Engineer: What is the target, and where does the binder sit?

Analyst: It is a DUF7344 domain-containing protein from Natrinema, possibly a single domain of it. A 65-residue helical minibinder lies against a largely helical site with hydrophobic and charged side chains. All structures and outcomes here are predictions, not measurements, and may be mistaken.

Engineer: The target sequence is MNGEGATVGSGRTVGESRTAVRTDGGGGGLDRLLDLVSSHRRRYALYYLRKNEAATVDELAEQLATNRETVSESPSTEQLNRARGALIHTVLPRLQAAGCIEYDRRSGTIRYRQPTQSLTTVLDVCSELESAPMESE

The starting binder is SKVEEMERRLEKLMNAPLTEEQREEFEKMREEFLEKNKGKYSPYQAMFLSFLLFALFMMEIRKNQ

Predicted structure:
């Protein structure tokens, strides 16, 4: 439809029909999905939220700190604080801006929004890639 | 290196199920994506996204068969 890139003044309308072809010069919806899942922390936050539907910031921080360690032991306080900071300042704002979570800063509660089929498919593939063994020597 | 090994693995995956034309199409798509986003991703992130792109490409091919 918008093959020429002309921008219509009502482009701020949050319509579902424009995500795939919303190309007022920007990249496609695929580029946005790929960028969203390019971050290890964002992928693992989404995996946890998809499985549990809701979490507190503290629960998610513990999960992310544990996932970055090879040992199954509890993460240190410093590791937890680092994960918590990354969640609050970068991961959660980005996920919220993408519309895939609801984050209540006062309660520290995060809820997974029903994802699009595209995000679901991409996350399934990402999960499989994370589980695929690298051939070790 | 690990990135180099991942690159070889991606190459093997492309050669097994794809025709020559499909492989060239995927490589073009992958190169265009990486060039459009030059400097944006670490080598590991770029390789991860390359595997993701390949998987999505394969899914699209199967839908069209």
């Amino acid at each position: 439809m918008n093959g020429e890139g002309a921008t219509v003044g009502s482009g701020r309308t949050v319509g579902e029909s424009r995500t795939a072809v919303r190309t007022d010069g920007g990249g496609g919806g695929l580029d946005r999905l790929l960028d969203l899942v390019s971050s290890h922390r964002r992928r693992y936050a989404l995996y946890y939220l998809r499985k549990n539907e809701a979490a507190t910031v503290d629960e998610l921080a513990e999960q992310l700190a544990t996932n970055r360690e090879t040992v199954s032991e509890s993460p240190s306080t410093e590791q937890l604080n680092r994960a918590r900071g990354a969640l609050i300042h970068t991961v959660l704002p980005r996920l919220q801006a993408a519309g895939c979570i609801e984050y209540d800063r006062r309660s520290g509660t995060i809820r997974y929004r029903q994802p699009t089929q595209s995000l679901t498919t991409v996350l399934d593939v990402c999960s499989e890639l994370e589980s695929a063994p690298m051939e070790s020597e | 290196s690990k990135v180099e090994e991942m690159e070889r693995r991606l190459e093997k995956l492309m050669n097994a199920p794809l025709t020559e034309e499909q492989r060239e199409e995927f490589e073009k798509m992958r190169e265009e994506f990486l060039e459009k986003n030059k400097g944006k991703y670490s080598p590991y992130q770029a390789m991860f996204l390359s595997f993701l792109l390949f998987a999505l490409f394969m899914m699209e091919i199967r839908k069209n068969q």

How do they meet?

Analyst: The binder's third helix lays Phe48, Leu49, Phe51, Leu52, Leu53, Leu56 and Met59 across a target surface including Leu34, Val122, Val125 and Leu129. The binder's Phe33, Lys36, Tyr41 and Gln45 meet the target's stretch from Asp31 to Ser38. This design is our initial reference, the one each step modifies and is compared with.

Engineer: What does M6F/K40N/L53W do?

Analyst: It ranks far worse, with no reliable placement of the binder. In the reference, first-helix Met6 touches the target's Met134, loop residue Lys40 grazes Asp35, and Leu53 rests on Leu34. Tryptophan may crowd that last contact, but the mutations aren't tested separately.

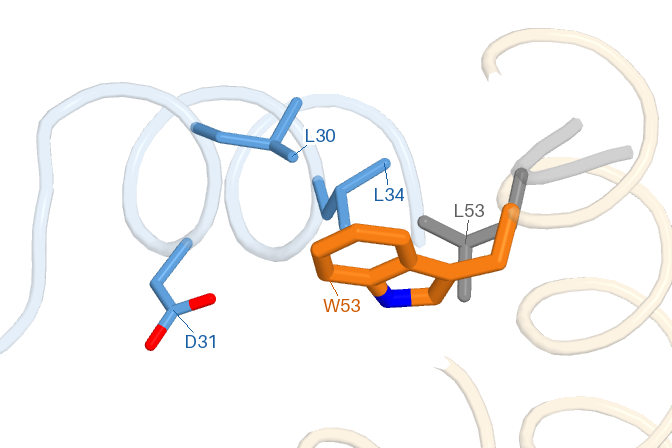
L53W overlaid on the earlier pose near Leu30, Asp31 and Leu34, with the old side chain gray, the new one orange and target residues blue. Throughout, dashed lines are the polar contacts of just the one model drawn; the text follows the consensus of the predictions, so the two can differ.

Engineer: And F33I/L53M/L56S?

Analyst: This is predicted to be strongly deleterious, and the docking is uncertain. Second-helix Phe33 and third-helix Leu53 both covered the target's Leu34, while Leu56 covered Val122. A small, polar serine would plausibly leave that valine poorly buried.

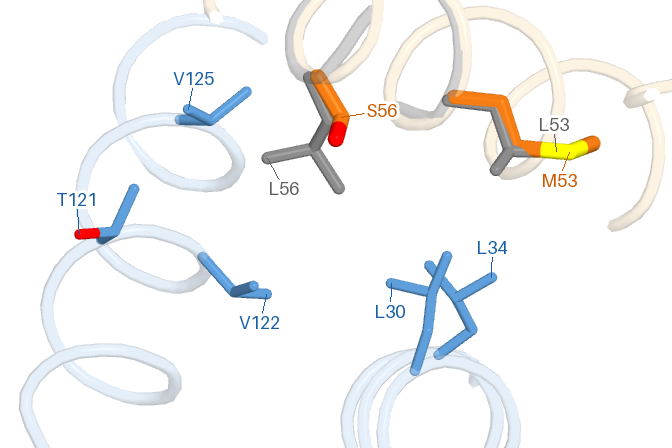
L56S and L53M on the earlier pose, near the target's Leu30, Leu34 and Val122.

Engineer: How about K36R/L52V?

Analyst: The pair ranks better and becomes the reference. On the second helix, arginine keeps lysine's salt bridge to the target's Asp31. Val52 still meets Leu34 and Val122 but gives up Val125 and Cys126 as the pose shifts. A shorter side chain may let the helix settle differently, though either mutation could be responsible.

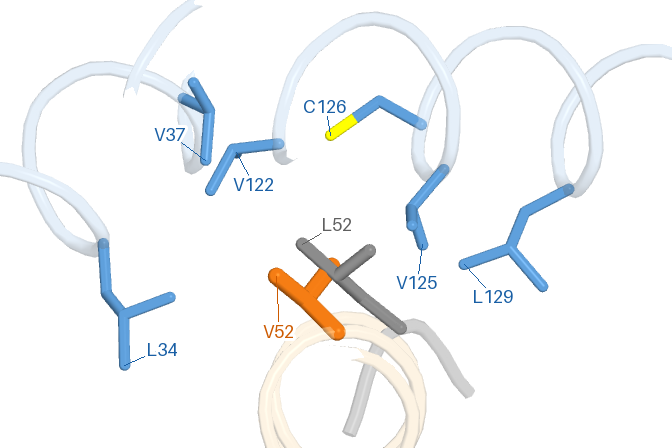
L52V among the target's Leu34, Val122, Val125 and Cys126.

Engineer: What comes of K12R/E60Q/I61V?

Analyst: It is predicted to be beneficial, so all three are carried forward. Position 12 on the first helix and 61 on the third have no lasting target contact before or after. Gln60 drops a negative charge and newly brushes the target's Val21. The binder moves, but these contacts don't explain the gain.

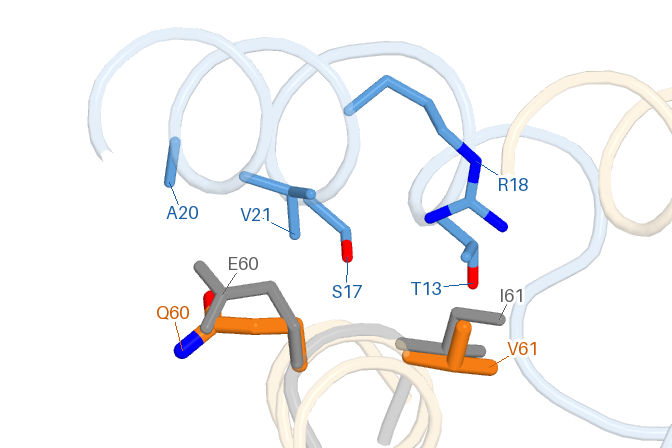
E60Q and I61V near the target's Arg18 and Val21, with the old binder laid onto the new pose.

Engineer: Next is F33R/N64Y.

Analyst: That ranks worse. Phe33 lay against the target's Asp31 and Leu34, whereas arginine forms a salt bridge with Asp31 and leans on Leu30. The binder's Leu53 also loses Leu34, and position 64, near the C-terminus, stays unengaged. The new ion pair may not compensate for uncovering a hydrophobic residue.

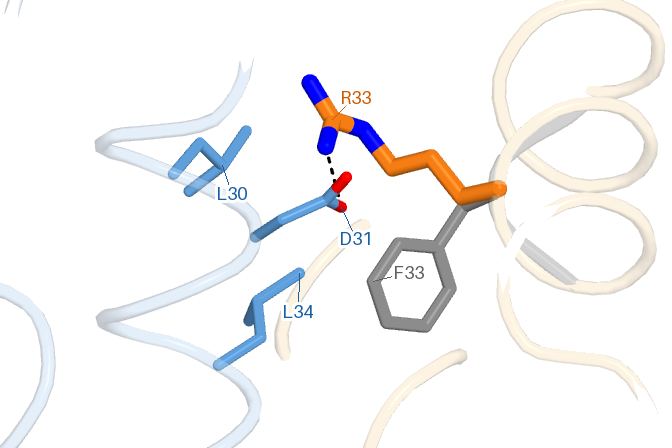
F33R beside the target's Leu30, Asp31 and Leu34, with the old binder laid onto the new pose.

Engineer: What about L13R/P17H/F51L?

Analyst: This step ranks better and gives us a new reference. Leu51 keeps phenylalanine's contact with the target's Leu129 using less bulk, and the pose adjusts. First-helix positions 13 and 17 stay clear of the target, so any effect from them is probably indirect. The contacts single out no cause.

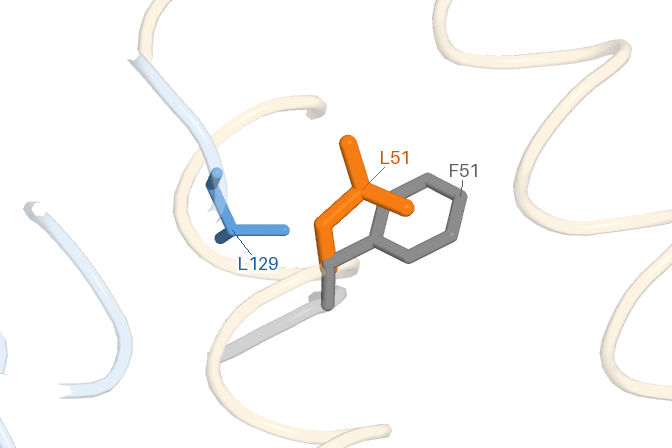
F51L against the target's Leu129.

Engineer: And S1A/L53F/L56I?

Analyst: The combination is predicted to be deleterious. Phe53 leaves the target's Leu34 for Val21 and Leu30, and Ile56 only skims Val122 and nearby residues where leucine sat firmly. N-terminal position 1 is uninvolved. Both third-helix replacements are hydrophobic, which suggests that shape matters too.

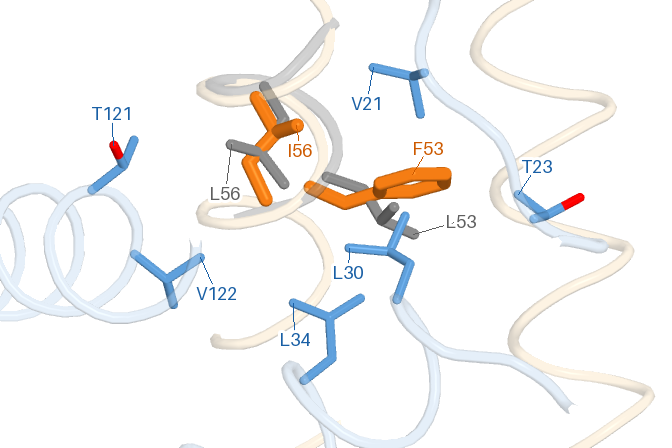
L56I and L53F near the target's Val21, Leu30, Leu34 and Val122.

Engineer: How does R36T/V52W/F57Y fare?

Analyst: It ranks far worse, and no dependable complex emerges. Threonine cannot replace Arg36's salt bridge to the target's Asp31, and tryptophan probably overfills Val52's space between Leu34 and Val125. Phe57, on the third helix, had no stable contact to lose.

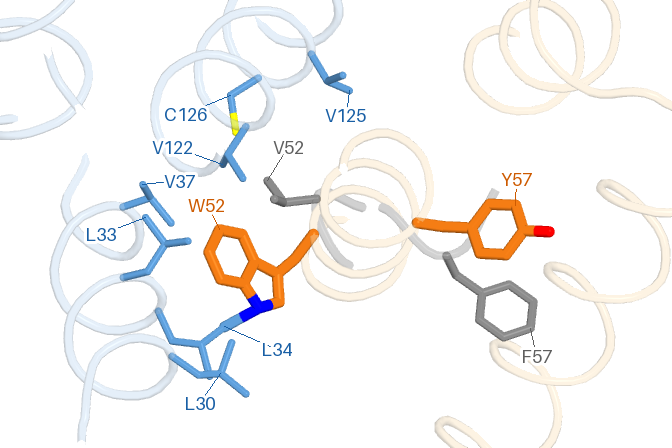
V52W and F57Y with the target's Leu34, Val122 and Val125.

Engineer: Then E5R/R12K/Q45W?

Analyst: A strongly deleterious effect is predicted. Gln45, early in the third helix, hydrogen-bonds to the backbone of the target's Ser38; tryptophan lies against Arg43 instead. The binder shifts, gaining contacts with Val21, Leu30 and Val122, but Phe48 loses Arg43, Leu49 loses Ser38 and Val52 loses Val125. On the first helix, Arg5 grazes the target's Glu137 and Lys12 stays free. The lost hydrogen bond may have held the helix in register.

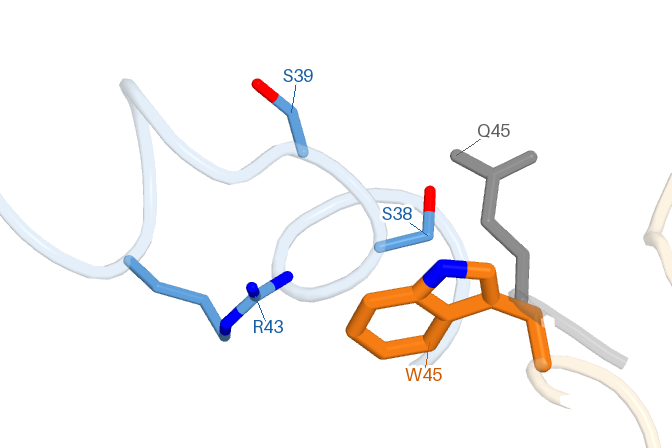
Q45W beside the target's Ser38, Ser39 and Arg43.

Engineer: What does R12F/F33H give?

Analyst: It is predicted to be neutral, so the reference stays. His33 keeps the target's Leu34 but not Asp31, suggesting that another flat ring can serve here. Position 12 remains outside the interface, while the binder's Glu25 gains a hydrogen bond to the target's Thr19.

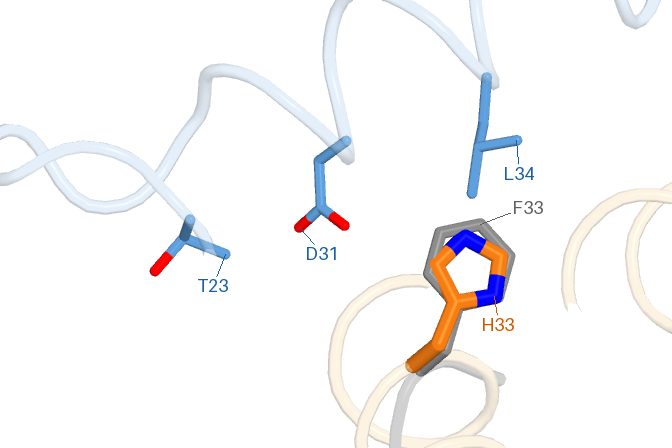
F33H near the target's Asp31 and Leu34.

Engineer: And R9Y/R12I/R36H?

Analyst: The ranking hardly changes. First-helix Arg9 hydrogen-bonds to the backbone of the target's Ala132, while tyrosine rests on Met134 instead. His36 only brushes Asp31, without the salt bridge, and Ile12 makes no lasting contact. Either that bridge is dispensable or the tyrosine offsets its loss.

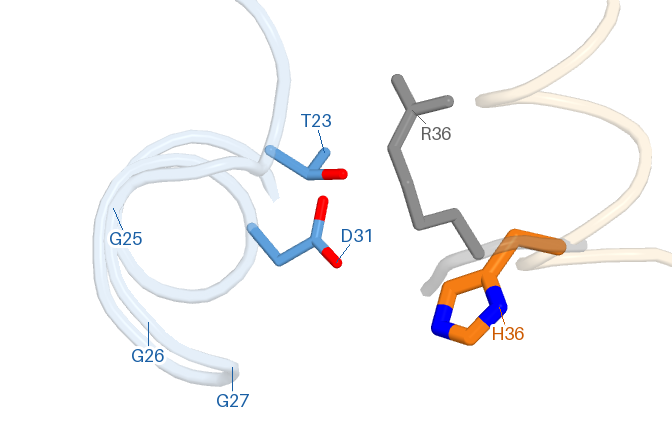
R36H near the target's Gly27 and Asp31.

Engineer: How about E25D/L49S/L51I?

Analyst: This one ranks worse. Ser49 keeps the target's Leu34 but loses Ser38, Ile51 adds Val125 to Leu129, and second-helix Asp25 grazes Arg18. The binder's first helix gains contacts around Leu129, while Phe33 and Arg36 lose their hold on the Asp31 side. Shrinking Leu49 may have loosened that side.

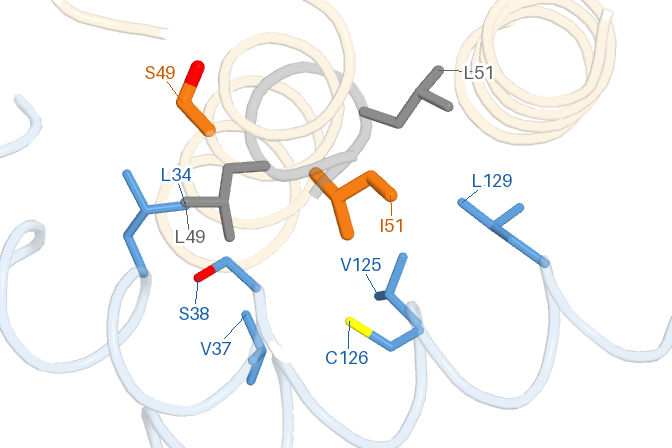
L49S and L51I with the target's Leu34, Ser38, Val125 and Leu129.

Engineer: Next, L49G/L56M?

Analyst: It is predicted to be highly deleterious, leaving the binder's position unresolved. Glycine removes the side chain that met the target's Leu34 and Ser38, and tends to destabilize helices. Methionine also puts a more flexible chain where Leu56 met Val122, so both may contribute.

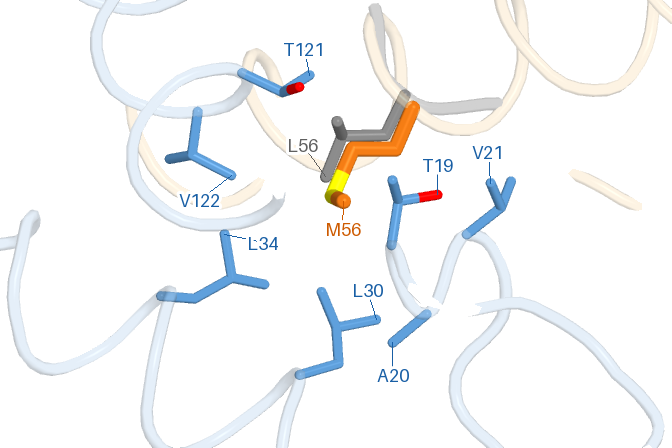
L56M on the earlier pose, near the target's Leu30, Leu34 and Val122.

Engineer: What of E5R/M58Q?

Analyst: The result is predicted to be neutral. Neither first-helix position 5 nor third-helix position 58 holds onto the target before or after, which fits their tolerating changes in charge and polarity.

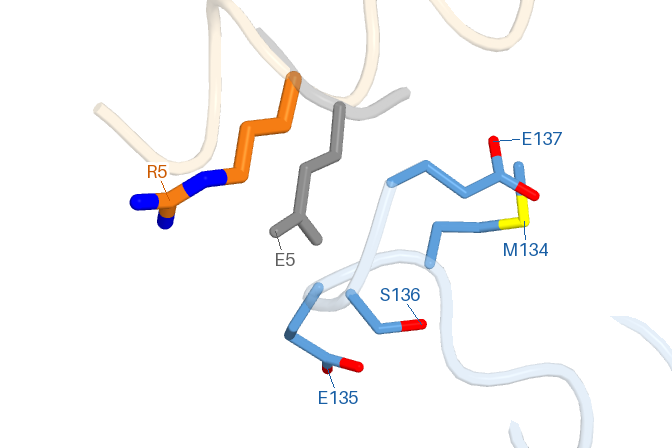
E5R near the target's Met134 through Glu137.

Engineer: And R36K/L49F/M59Q?

Analyst: Together they rank far worse. Lys36 preserves the bridge to the target's Asp31. Phe49 still meets Leu34 and Ser38, but the pose moves and the binder's loop residue Tyr41 no longer lies against Ser38. Gln59 only skims Thr121 and Val125, where methionine rested on Thr121. The ring may wedge the surfaces apart, and the polar glutamine may add to the cost.

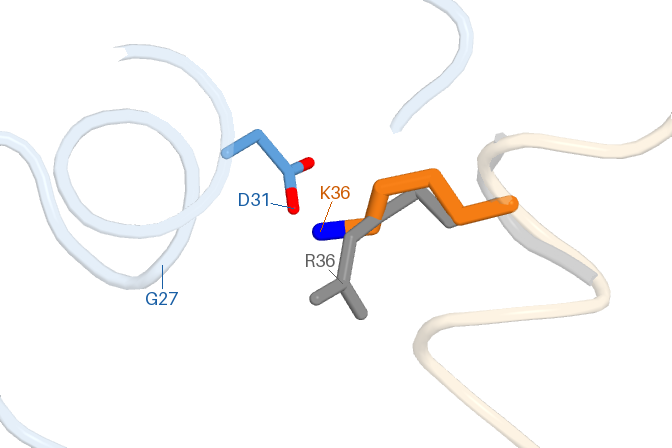
R36K near the target's Gly27 and Asp31, with the old binder laid onto the new pose.

Engineer: What happens with E5R/E11K/Q60E?

Analyst: It ranks about level with the reference. On the first helix, Arg5 brushes the target's Glu137 and Lys11 stays free. As the pose shifts, Glu60 and the binder's Met29 reach the target's Val21, and Glu25 hydrogen-bonds to Thr19. Added contacts near the target's N-terminus bring no net gain, and Gln60 appears replaceable.

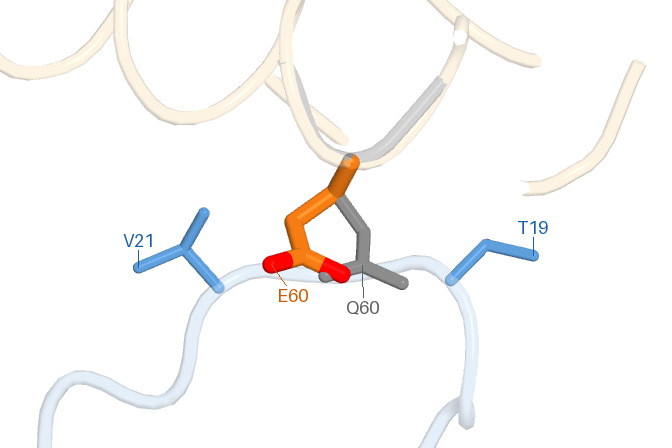
Q60E near the target's Thr19 and Val21, with the old binder laid onto the new pose.

Engineer: How about E25W/F33L/L49F?

Analyst: The prediction is strongly deleterious. Leu33 and Phe49 both keep the target's Leu34 but lose Asp31 and Ser38, respectively, and Trp25 finds no steady partner. The binder shifts and its Val52 loses Val125. Phe49 again accompanies a large drop, which supports crowding without proving it.

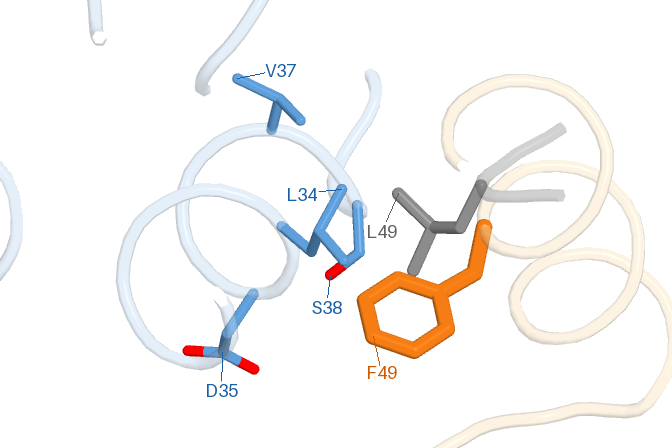
L49F beside the target's Leu34, Asp35, Val37 and Ser38.

Engineer: And R36K/L51F/V52L?

Analyst: It ranks far worse, with no trustworthy binding arrangement. These reversions alter the contacts with the target's Asp31, Leu129, Leu34 and Val125 at once. The result favors the arginine and smaller hydrophobic residues as a set. Yet the starting design docks with the original three, so a simple clash is an incomplete explanation.

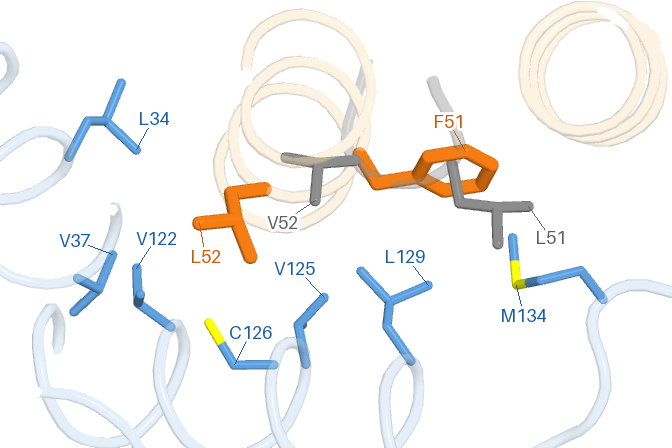
V52L and L51F with the target's Leu34, Val125 and Leu129.

Engineer: What does E25F/L49E do?

Analyst: It is predicted to be deleterious. Phe25 just grazes the target's Ser17. Glu49 retains Leu34 and Ser38 in a shifted pose, but puts a carboxylate against a hydrophobic residue and near the target's Asp35, which is probably unfavorable.

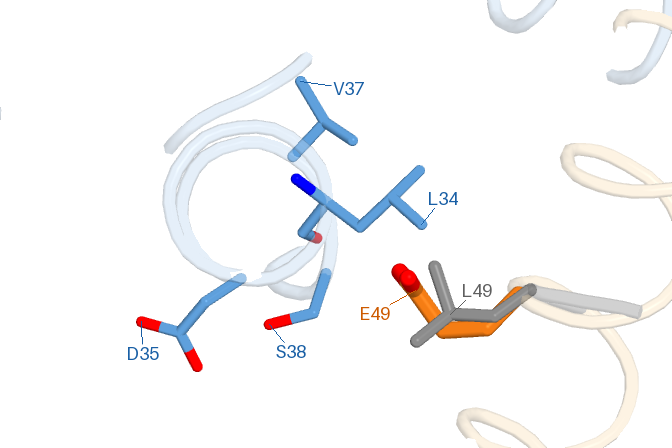
L49E near the target's Leu34, Asp35 and Ser38.

Engineer: Which design comes out best overall?

Analyst: The standing reference, carrying K12R/L13R/P17H/K36R/F51L/L52V/E60Q/I61V. It ranks far better than the start, with a confidently predicted interface.

Its sequence is SKVEEMERRLERRMNAHLTEEQREEFEKMREEFLERNKGKYSPYQAMFLSLVLFALFMMQVRKNQ

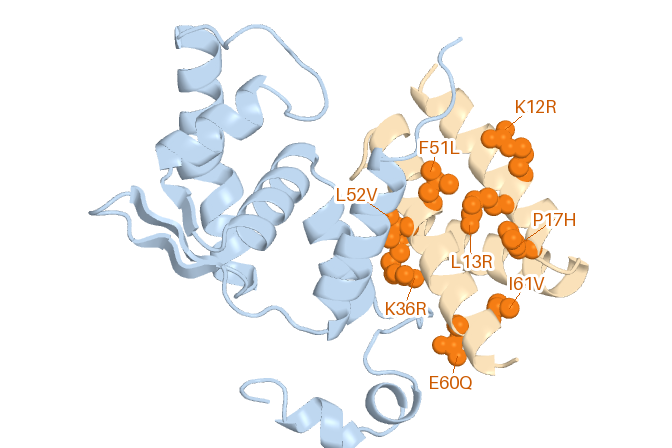
The final complex, with the target pale blue, the binder pale orange and side chains that differ from the start as orange spheres.

Engineer: So what does this target want from a binder?

Analyst: The predictions favor a hydrophobic helix face with closely fitted side chains. Leu49, Val52 and Leu53 gather around the target's Leu34, with Val52 and Ala55 on Val125, Leu56 on Val122, Met59 on Thr121 and Leu51 on Leu129. The binder's Phe48 spans the target's Arg43, Cys126, Leu129 and Glu130.

At the rim, they favor a flat ring at binder position 33, Gln45 bonded to the target's Ser38 backbone, and Tyr41 and Lys40 engaging Asp35. Arg36 suits the target's Asp31 and Arg9 the Ala132 backbone, though a variant replacing both holds its rank.

They disfavor aromatic bulk at binder positions 45, 49, 52 and 53, tiny or charged residues at 49, and the replacements tried for Leu56. Positions 5, 11, 12 and 58 look more permissive. Because the mutations come in groups, these preferences remain inferences.